# Side-chain swaps in a nanobody against a minor capsid protein

The target is a minor capsid protein from Bacillales, or possibly one domain of it, and the binder is a nanobody.

Target sequence: MVRPIPKQLLIHSVQYREYEQNERWGERWLDIVPVINVLVKPSTSLTVTATGEQVNSQSILFLDAKYSKPFVEMKEKSEVIFNGRTMKVNKVSPFYTFDGDLPHHYEVELI

Starting design: EVQLQESGGGLVQAGGSLRLSCAASGRTSRIGAMGWFRQAPGKEREFVAEIYIIIEVTYYADSVKGRFTISRDNAKNTVYLQMNSLKPEDTAVYYCAALIQGPNPITYWGQGTQVTVSS

A model of the two together, with the target as the first chain:
């Protein structure tokens, strides 16, 4: 990535617990992984969960391909912990450059 | 299914300024980035500037840094390119572009607006 999100905007760290589901053992949340150099931006928009439930969005989490560590494609239903508050990943949107094939950054809607 | 309409082009003397506008219509909710490209006769289309919609980070080609500014009016689904200190080498057709985000991103283009900078 030639033009990352400016690092001075990526001032936050979160704890991430990835959601897993398989046909054999059902659902679980994996061990905490710290994700550094991110931005958590407050949000108050209405949104819809994967099950169709209407809820208020709490935040948008930004991960940058160059600076965020790890650069993880977060999974829906995963947990993100920030400032002692646990939020759930509702939607993960990859953002590309006009000429790139790999995500420039992710925007993660937290509820 | 996104339509882009550029305006604001024209003829200007070197050292002058122009402001281009690009209004987006149609299914605009999935636009994650908008930008400006330009193409001079006999040359390949080149990147000028882009803005990411939600985070509002901007990027510029080196040839225009400090002279051009991209900005956006979210309420009107419109981006602008303020072009200052114009040079004859800025002469080109300027195209607005919108990037629809997703696993298969799609770029939509406007029809272009001519900018001519006379010496």
């Amino acid at each position: 990535m030639v033009r990352p999100i400016p690092k001075q905007l990526l001032i936050h760290s979160v704890q991430y617990r990835e959601y897993e589901q398989n046909e054999r053992w059902g659902e679980r949340w994996l061990d905490i992984v710290p994700v550094i150099n991110v931005l958590v931006k407050p949000s108050t928009s209405l949104t819809v969960t994967a099950t169709g439930e209407q809820v208020n969005s709490q935040s948008i989490l930004f991960l940058d391909a160059k600076y965020s560590k790890p650069f993880v494609e977060m999974k829906e239903k995963s947990e993100v912990i920030f400032n002692g508050r646990t939020m759930k990943v509702n939607k993960v949107s990859p953002f590309y450059t006009f000429d790139g094939d790999l995500p420039h950054h992710y925007e993660v809607e937290l509820i | 299914e996104v339509q882009l309409q550029e305006s604001g082009g024209g003829l200007v003397q070197a050292g002058g300024s122009l402001r281009l506008s690009c209004a987006a219509s149609g299914r605009t909710s999935r636009i994650g980035a908008m930008g400006w490209f330009r193409q001079a006769p006999g040359k390949e289309r080149e990147f000028v500037a882009e803005i990411y919609i939600i985070i509002e980070v901007t990027y510029y080609a080196d040839s225009v840094k400090g002279r051009f500014t991209i900005s956006r009016d979210n309420a009107k689904n419109t981006v602008y390119l303020q072009m200052n200190s114009l040079k004859p080498e800025d002469t080109a057709v300027y195209y607005c572009a919108a990037l629809i985000q997703g696993p298969n991103p799609i770029t939509y283009w406007g029809q272009g607006t001519q900018v001519t900078v006379s010496s």

All structures and binding effects here are computed, not measured, and could be mistaken. Residues are numbered sequentially along each chain, not by an antibody scheme.

The nanobody's CDR2 lies against the target's N-terminal loop (R3 to P6) and strand residues including L39, F62 and H104. CDR3 follows the target from F95 to F98, while CDR1 and the framework help surround that F98. Every swap is in the binder, and each design is compared with the reference, the best design so far.

## 1. A98V and L99Y

In CDR3, A98 grazes the target's F98, and L99 rests against its T97 and F98. Would A98V with L99Y make a stronger or a weaker candidate? Much weaker, the prediction says. No reliable binding arrangement emerges. Added bulk may crowd the target's loop, though neither swap can be blamed alone.

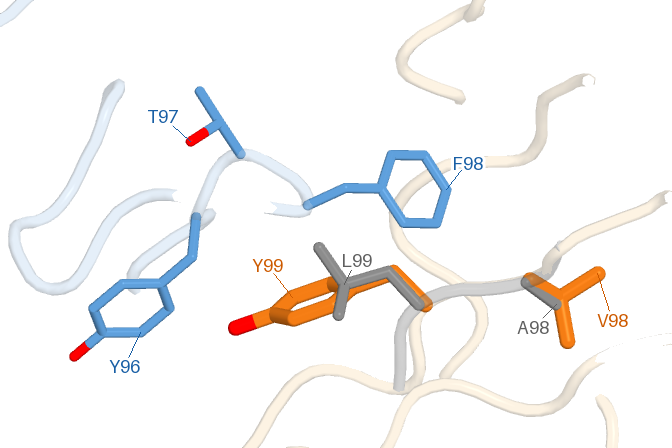
L99Y and A98V, laid onto the reference's pose near target Y96, T97 and F98, with old side chains gray, new ones orange and target residues blue. Dashes in these pictures mark polar contacts in a single prediction; the text follows the consensus of the predictions, so the two can differ.

## 2. E50S and T107W

E50 in CDR2 forms a salt bridge with target R3 and, like T107 in CDR3, touches target F98. Does E50S with T107W enhance binding? No, it reduces predicted binding, and the nanobody's placement becomes uncertain. Serine cannot make the salt bridge and tryptophan needs more room; either could be responsible.

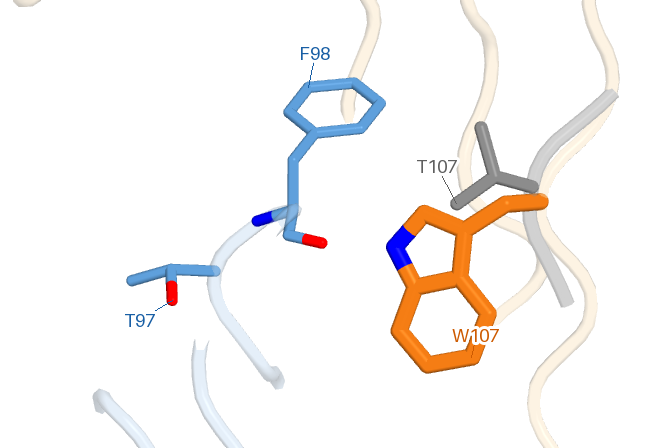
T107W, laid onto the reference's pose near target T97 and F98.

## 3. I55L

I55 in CDR2 nestles among the target's hydrophobic I5, L39 and F62. Would you expect I55L to help the binder engage? No, it should hinder engagement. Leucine is similarly greasy, only branched differently, and without a trustworthy model of the complex the drop is unexplained.

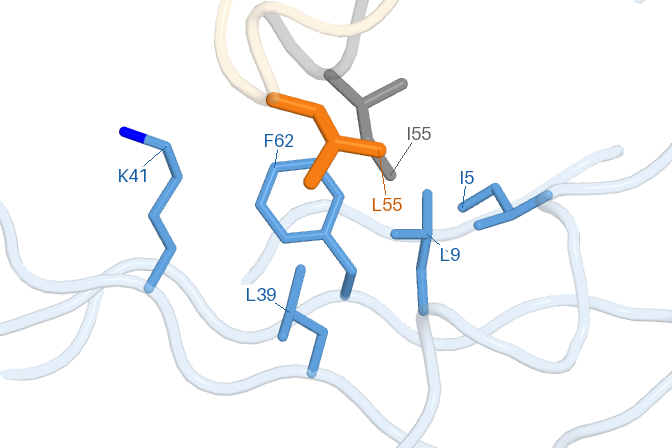
I55L near target I5, L39 and F62.

## 4. G32T and Y52W

G32 in CDR1 brushes target F95, while Y52 in CDR2 leans on target H104 and H105. Is G32T with Y52W deleterious? Yes, it is predicted to be, and no clear docking results. Lost glycine flexibility or an oversized ring could be the cause.

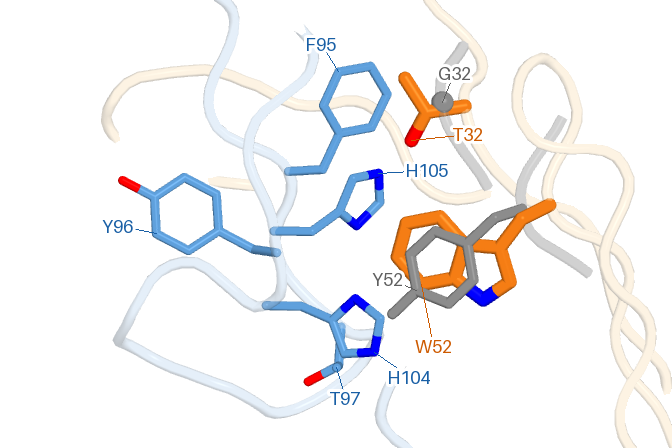
Y52W and G32T near target F95, H104 and H105.

## 5. I55E

Would I55E, replacing the isoleucine beside target I5, L39 and F62, make a stronger or a weaker candidate? Far weaker, by prediction, with no dependable fit. Burying a carboxylate among hydrophobic side chains probably costs water contacts that nothing repays.

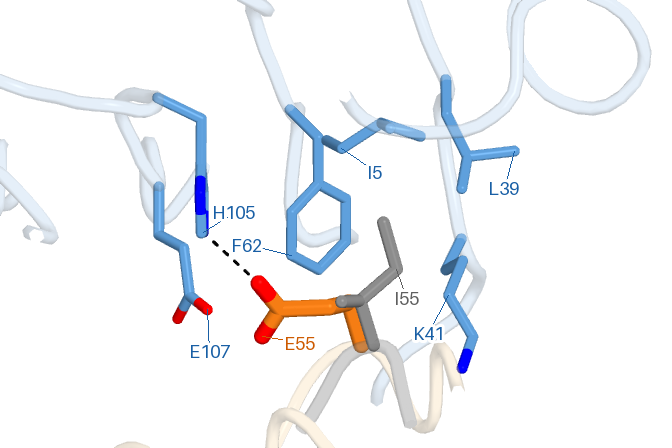
I55E near target I5, L39, K41 and F62.

## 6. Y52D

Does Y52D, removing the ring that meets target H104 and H105, enhance binding? No, predicted binding falls sharply, and the complex is poorly defined. Short, charged aspartate probably cannot replace a broad aromatic surface.

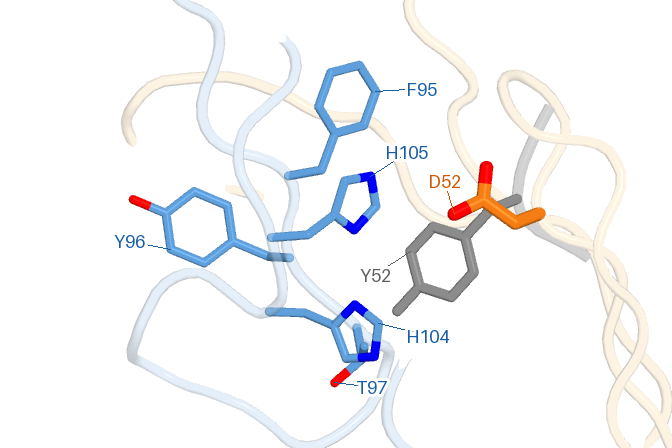
Y52D near target Y96, H104 and H105.

## 7. Y59H

Y59 in CDR2 lies against target R3 and P4, hydrogen-bonding to the target's backbone from R3 to I5 and to its H104. Would you expect Y59H to help? No, it should greatly hinder engagement. The modelled nanobody finds no settled position, perhaps because histidine is too short to reproduce those bonds.

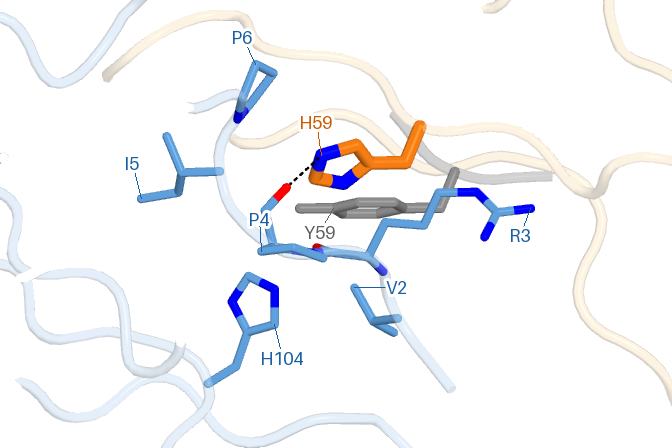
Y59H near target R3, P4, I5 and H104.

## 8. I55S and Y59R

I55 covers the target's hydrophobic patch, and Y59 holds its N-terminal loop. Is I55S with Y59R deleterious? Yes, severely so in the prediction, which offers no credible complex. Serine likely leaves the patch uncovered, and arginine brings positive charge near target R3, but their effects cannot be separated.

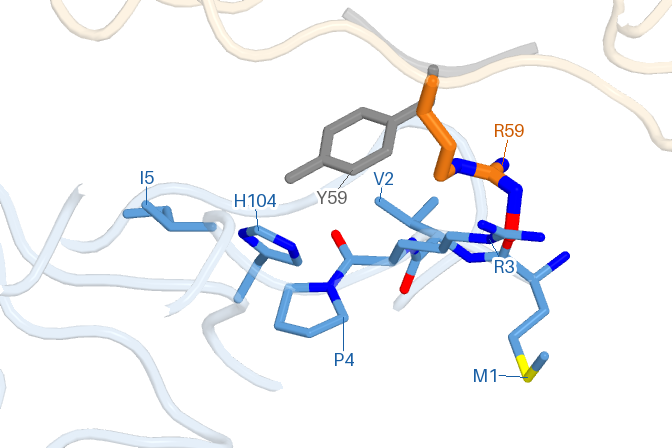
Y59R near target R3, P4, I5 and H104.

## 9. A33N

A33 in CDR1 sits against target F98. Would A33N make a stronger or a weaker candidate? Stronger, according to the prediction, and it becomes the reference. Asparagine only skims target Y96 and F98. Its amide might suit the nearby backbone, but these faint contacts do not explain the gain.

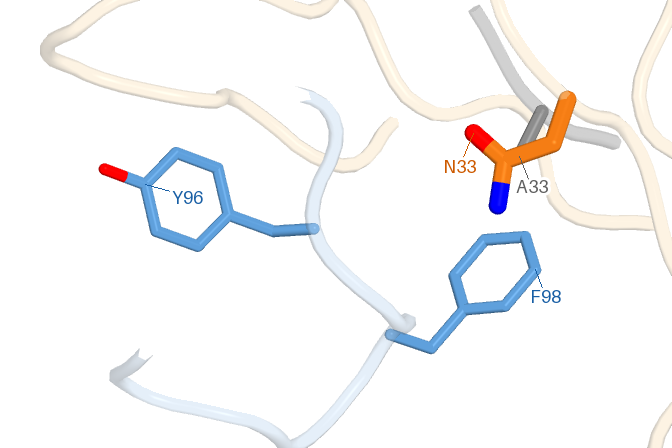
A33N near target Y96 and F98.

## 10. I55L with N33 in place

I55 still meets target I5, L39 and F62. Does I55L enhance binding now? No, predicted binding is essentially unaltered, so I55 stays. Leucine keeps target I5 and F62 but misses L39, and the binder's I54 loses target E107. The earlier penalty does not recur, suggesting that this reference better tolerates a change of shape.

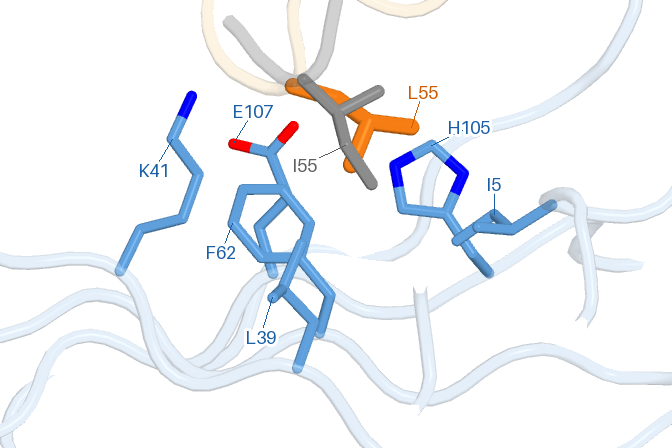
I55L near target I5, L39, F62 and E107.

## 11. I55F

Would you expect I55F to help at that same patch of target I5, L39 and F62? No, it should hinder engagement. The ring keeps those neighbours and reaches target L9, while the binder's Y52 and Q101 gain contacts. However, the binder's I54 loses its backbone hydrogen bond to target K41 and its contact with E107, and Y52 leaves target H105. The larger side chain apparently displaces CDR2.

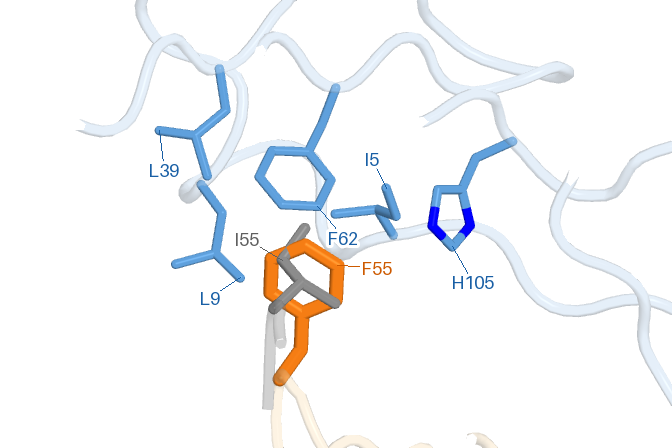
I55F near target I5, L9, L39 and F62.

## 12. Y52F and L99T

In the reference, Y52 touches target F95, H104 and H105 and hydrogen-bonds to the backbone of Y96. L99 contacts target Y96 and F98. Is Y52F with L99T deleterious? No, it is predicted to be advantageous, and both swaps carry forward.

F52 gives up the hydrogen bond but lies against target Y96 and T97 as well as its old neighbours, while T99 scarcely reaches target F98. The binder's I54 gains target I60, Q101 settles against target Y96, and G102 forms a backbone-to-backbone hydrogen bond with target P94. Trimming the side chains may let the loops sit closer, though neither swap earns the credit alone.

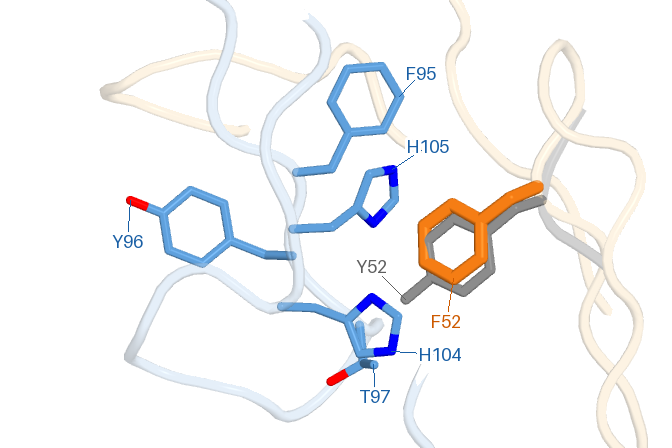
Y52F near target F95, Y96, T97, H104 and H105.

## 13. I55L with F52 and T99 in place

I55 retains target I5, L39 and F62. Would I55L make a stronger or a weaker candidate here? Neither; it is predicted to be equivalent and is not kept. Leucine again misses target L39, and the binder's I54 loses target I60. A new salt bridge from the binder's E56 to target K41 may offset these losses.

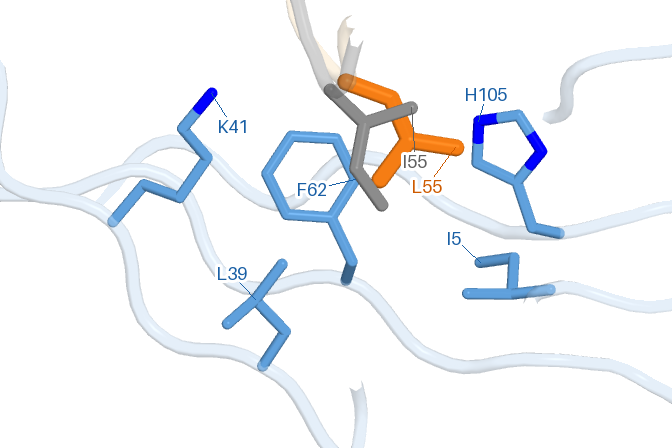
I55L near target I5, L39, K41 and F62.

## 14. A97Y

A97 in CDR3 is tucked against target F98. Does A97Y enhance binding? No, it reduces predicted binding. Tyrosine makes only glancing contact with that residue, the binder's N33 and E50 both lose it, and E50's salt bridge to target R3 breaks. The ring probably takes up room that the target's F98 needs.

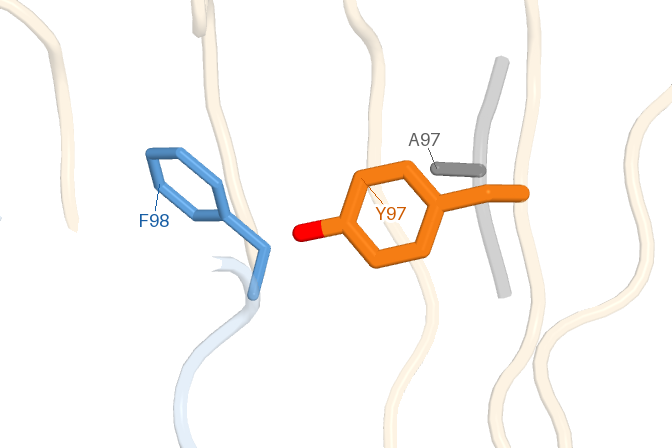
A97Y near target F98.

## 15. T99K

T99 in CDR3 only brushes target F98. Would you expect T99K to help? Yes, it should, and this design becomes the reference. Lysine lies along target Y96 and F98, while the binder's E50 gains contact with target T97 and a hydrogen bond to the backbone of F98. No salt bridge to lysine appears, so the benefit may come from its long, flexible chain fitting against the aromatic residues.

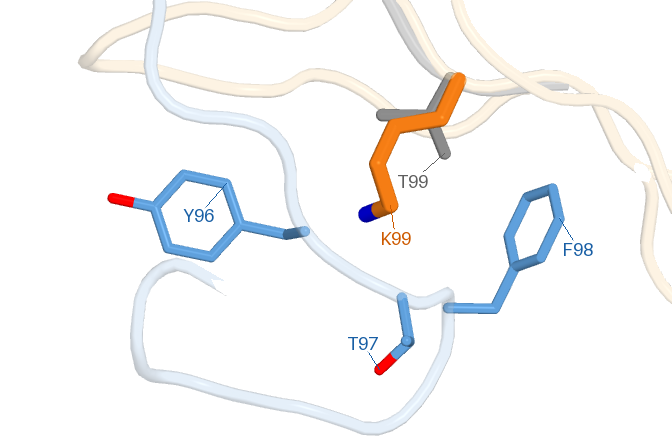
T99K near target Y96, T97 and F98.

## 16. I55L with K99 in place

Is I55L deleterious in this reference, where isoleucine again touches target I5, L39 and F62? No, it is predicted to be neutral, and I55 remains. Contacts with target L39 and I60 are lost as before, and the bridge from the binder's E56 to target K41 returns, apparently an even trade.

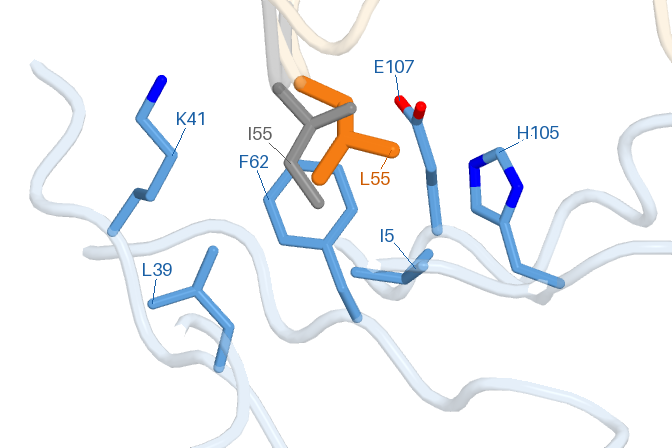
I55L near target I5, L39, K41 and F62.

## 17. S29D

S29 in CDR1 has no lasting contact with the target. Would S29D make a stronger or a weaker candidate? Neither; predicted binding is about the same, and serine stays. Aspartate finds no steady partner either, probably because it remains out in the solvent.

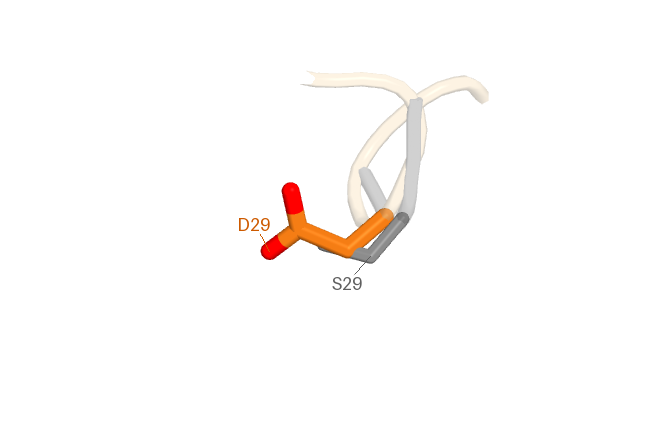
S29D, with no target residue close enough to be drawn.

## The best design and what the target favors

Design 15 is the best overall, differing from the start by A33N, Y52F and L99K. Its predicted binding is far better, and its interface is confidently modelled, with N33 now hydrogen-bonded to the backbone of target Y96.

Final design: EVQLQESGGGLVQAGGSLRLSCAASGRTSRIGNMGWFRQAPGKEREFVAEIFIIIEVTYYADSVKGRFTISRDNAKNTVYLQMNSLKPEDTAVYYCAAKIQGPNPITYWGQGTQVTVSS

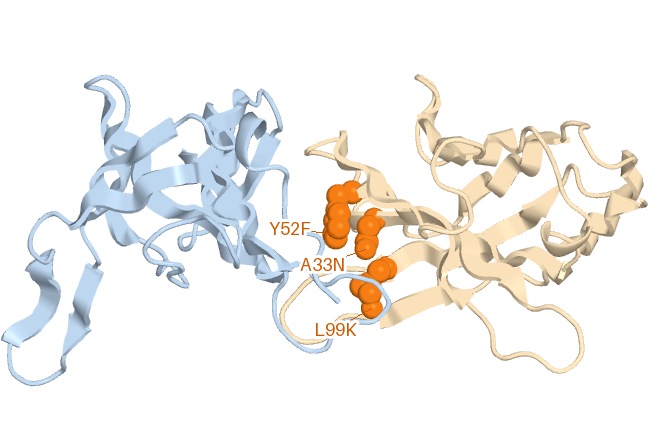
The whole final complex, with the target pale blue, the binder pale orange and side chains that differ from the start as orange spheres.

Around the target's stretch from P94 to F98, the predictions favor close packing supported by hydrogen bonds to its backbone. In the binder, that means a small side chain at 97, asparagine at 33 and a long, flexible lysine at 99, with F37, Q101, G102 and T107 completing the fit.

In CDR2, they favor an aromatic ring at 52 against target H104 and H105; phenylalanine serves, although its gain comes paired with another swap. Position 55 suits a medium-sized aliphatic residue against target I5, L39 and F62, with leucine at best matching isoleucine. Y59 appears to anchor the target's N-terminal loop, while E50 pairs with target R3 and I54's backbone bonds to target K41.

The predictions argue against acidic residues at binder positions 52 and 55, bulky rings at 55 and 97, and replacing Y59. An added contact is a poor bargain when it dislodges those around it.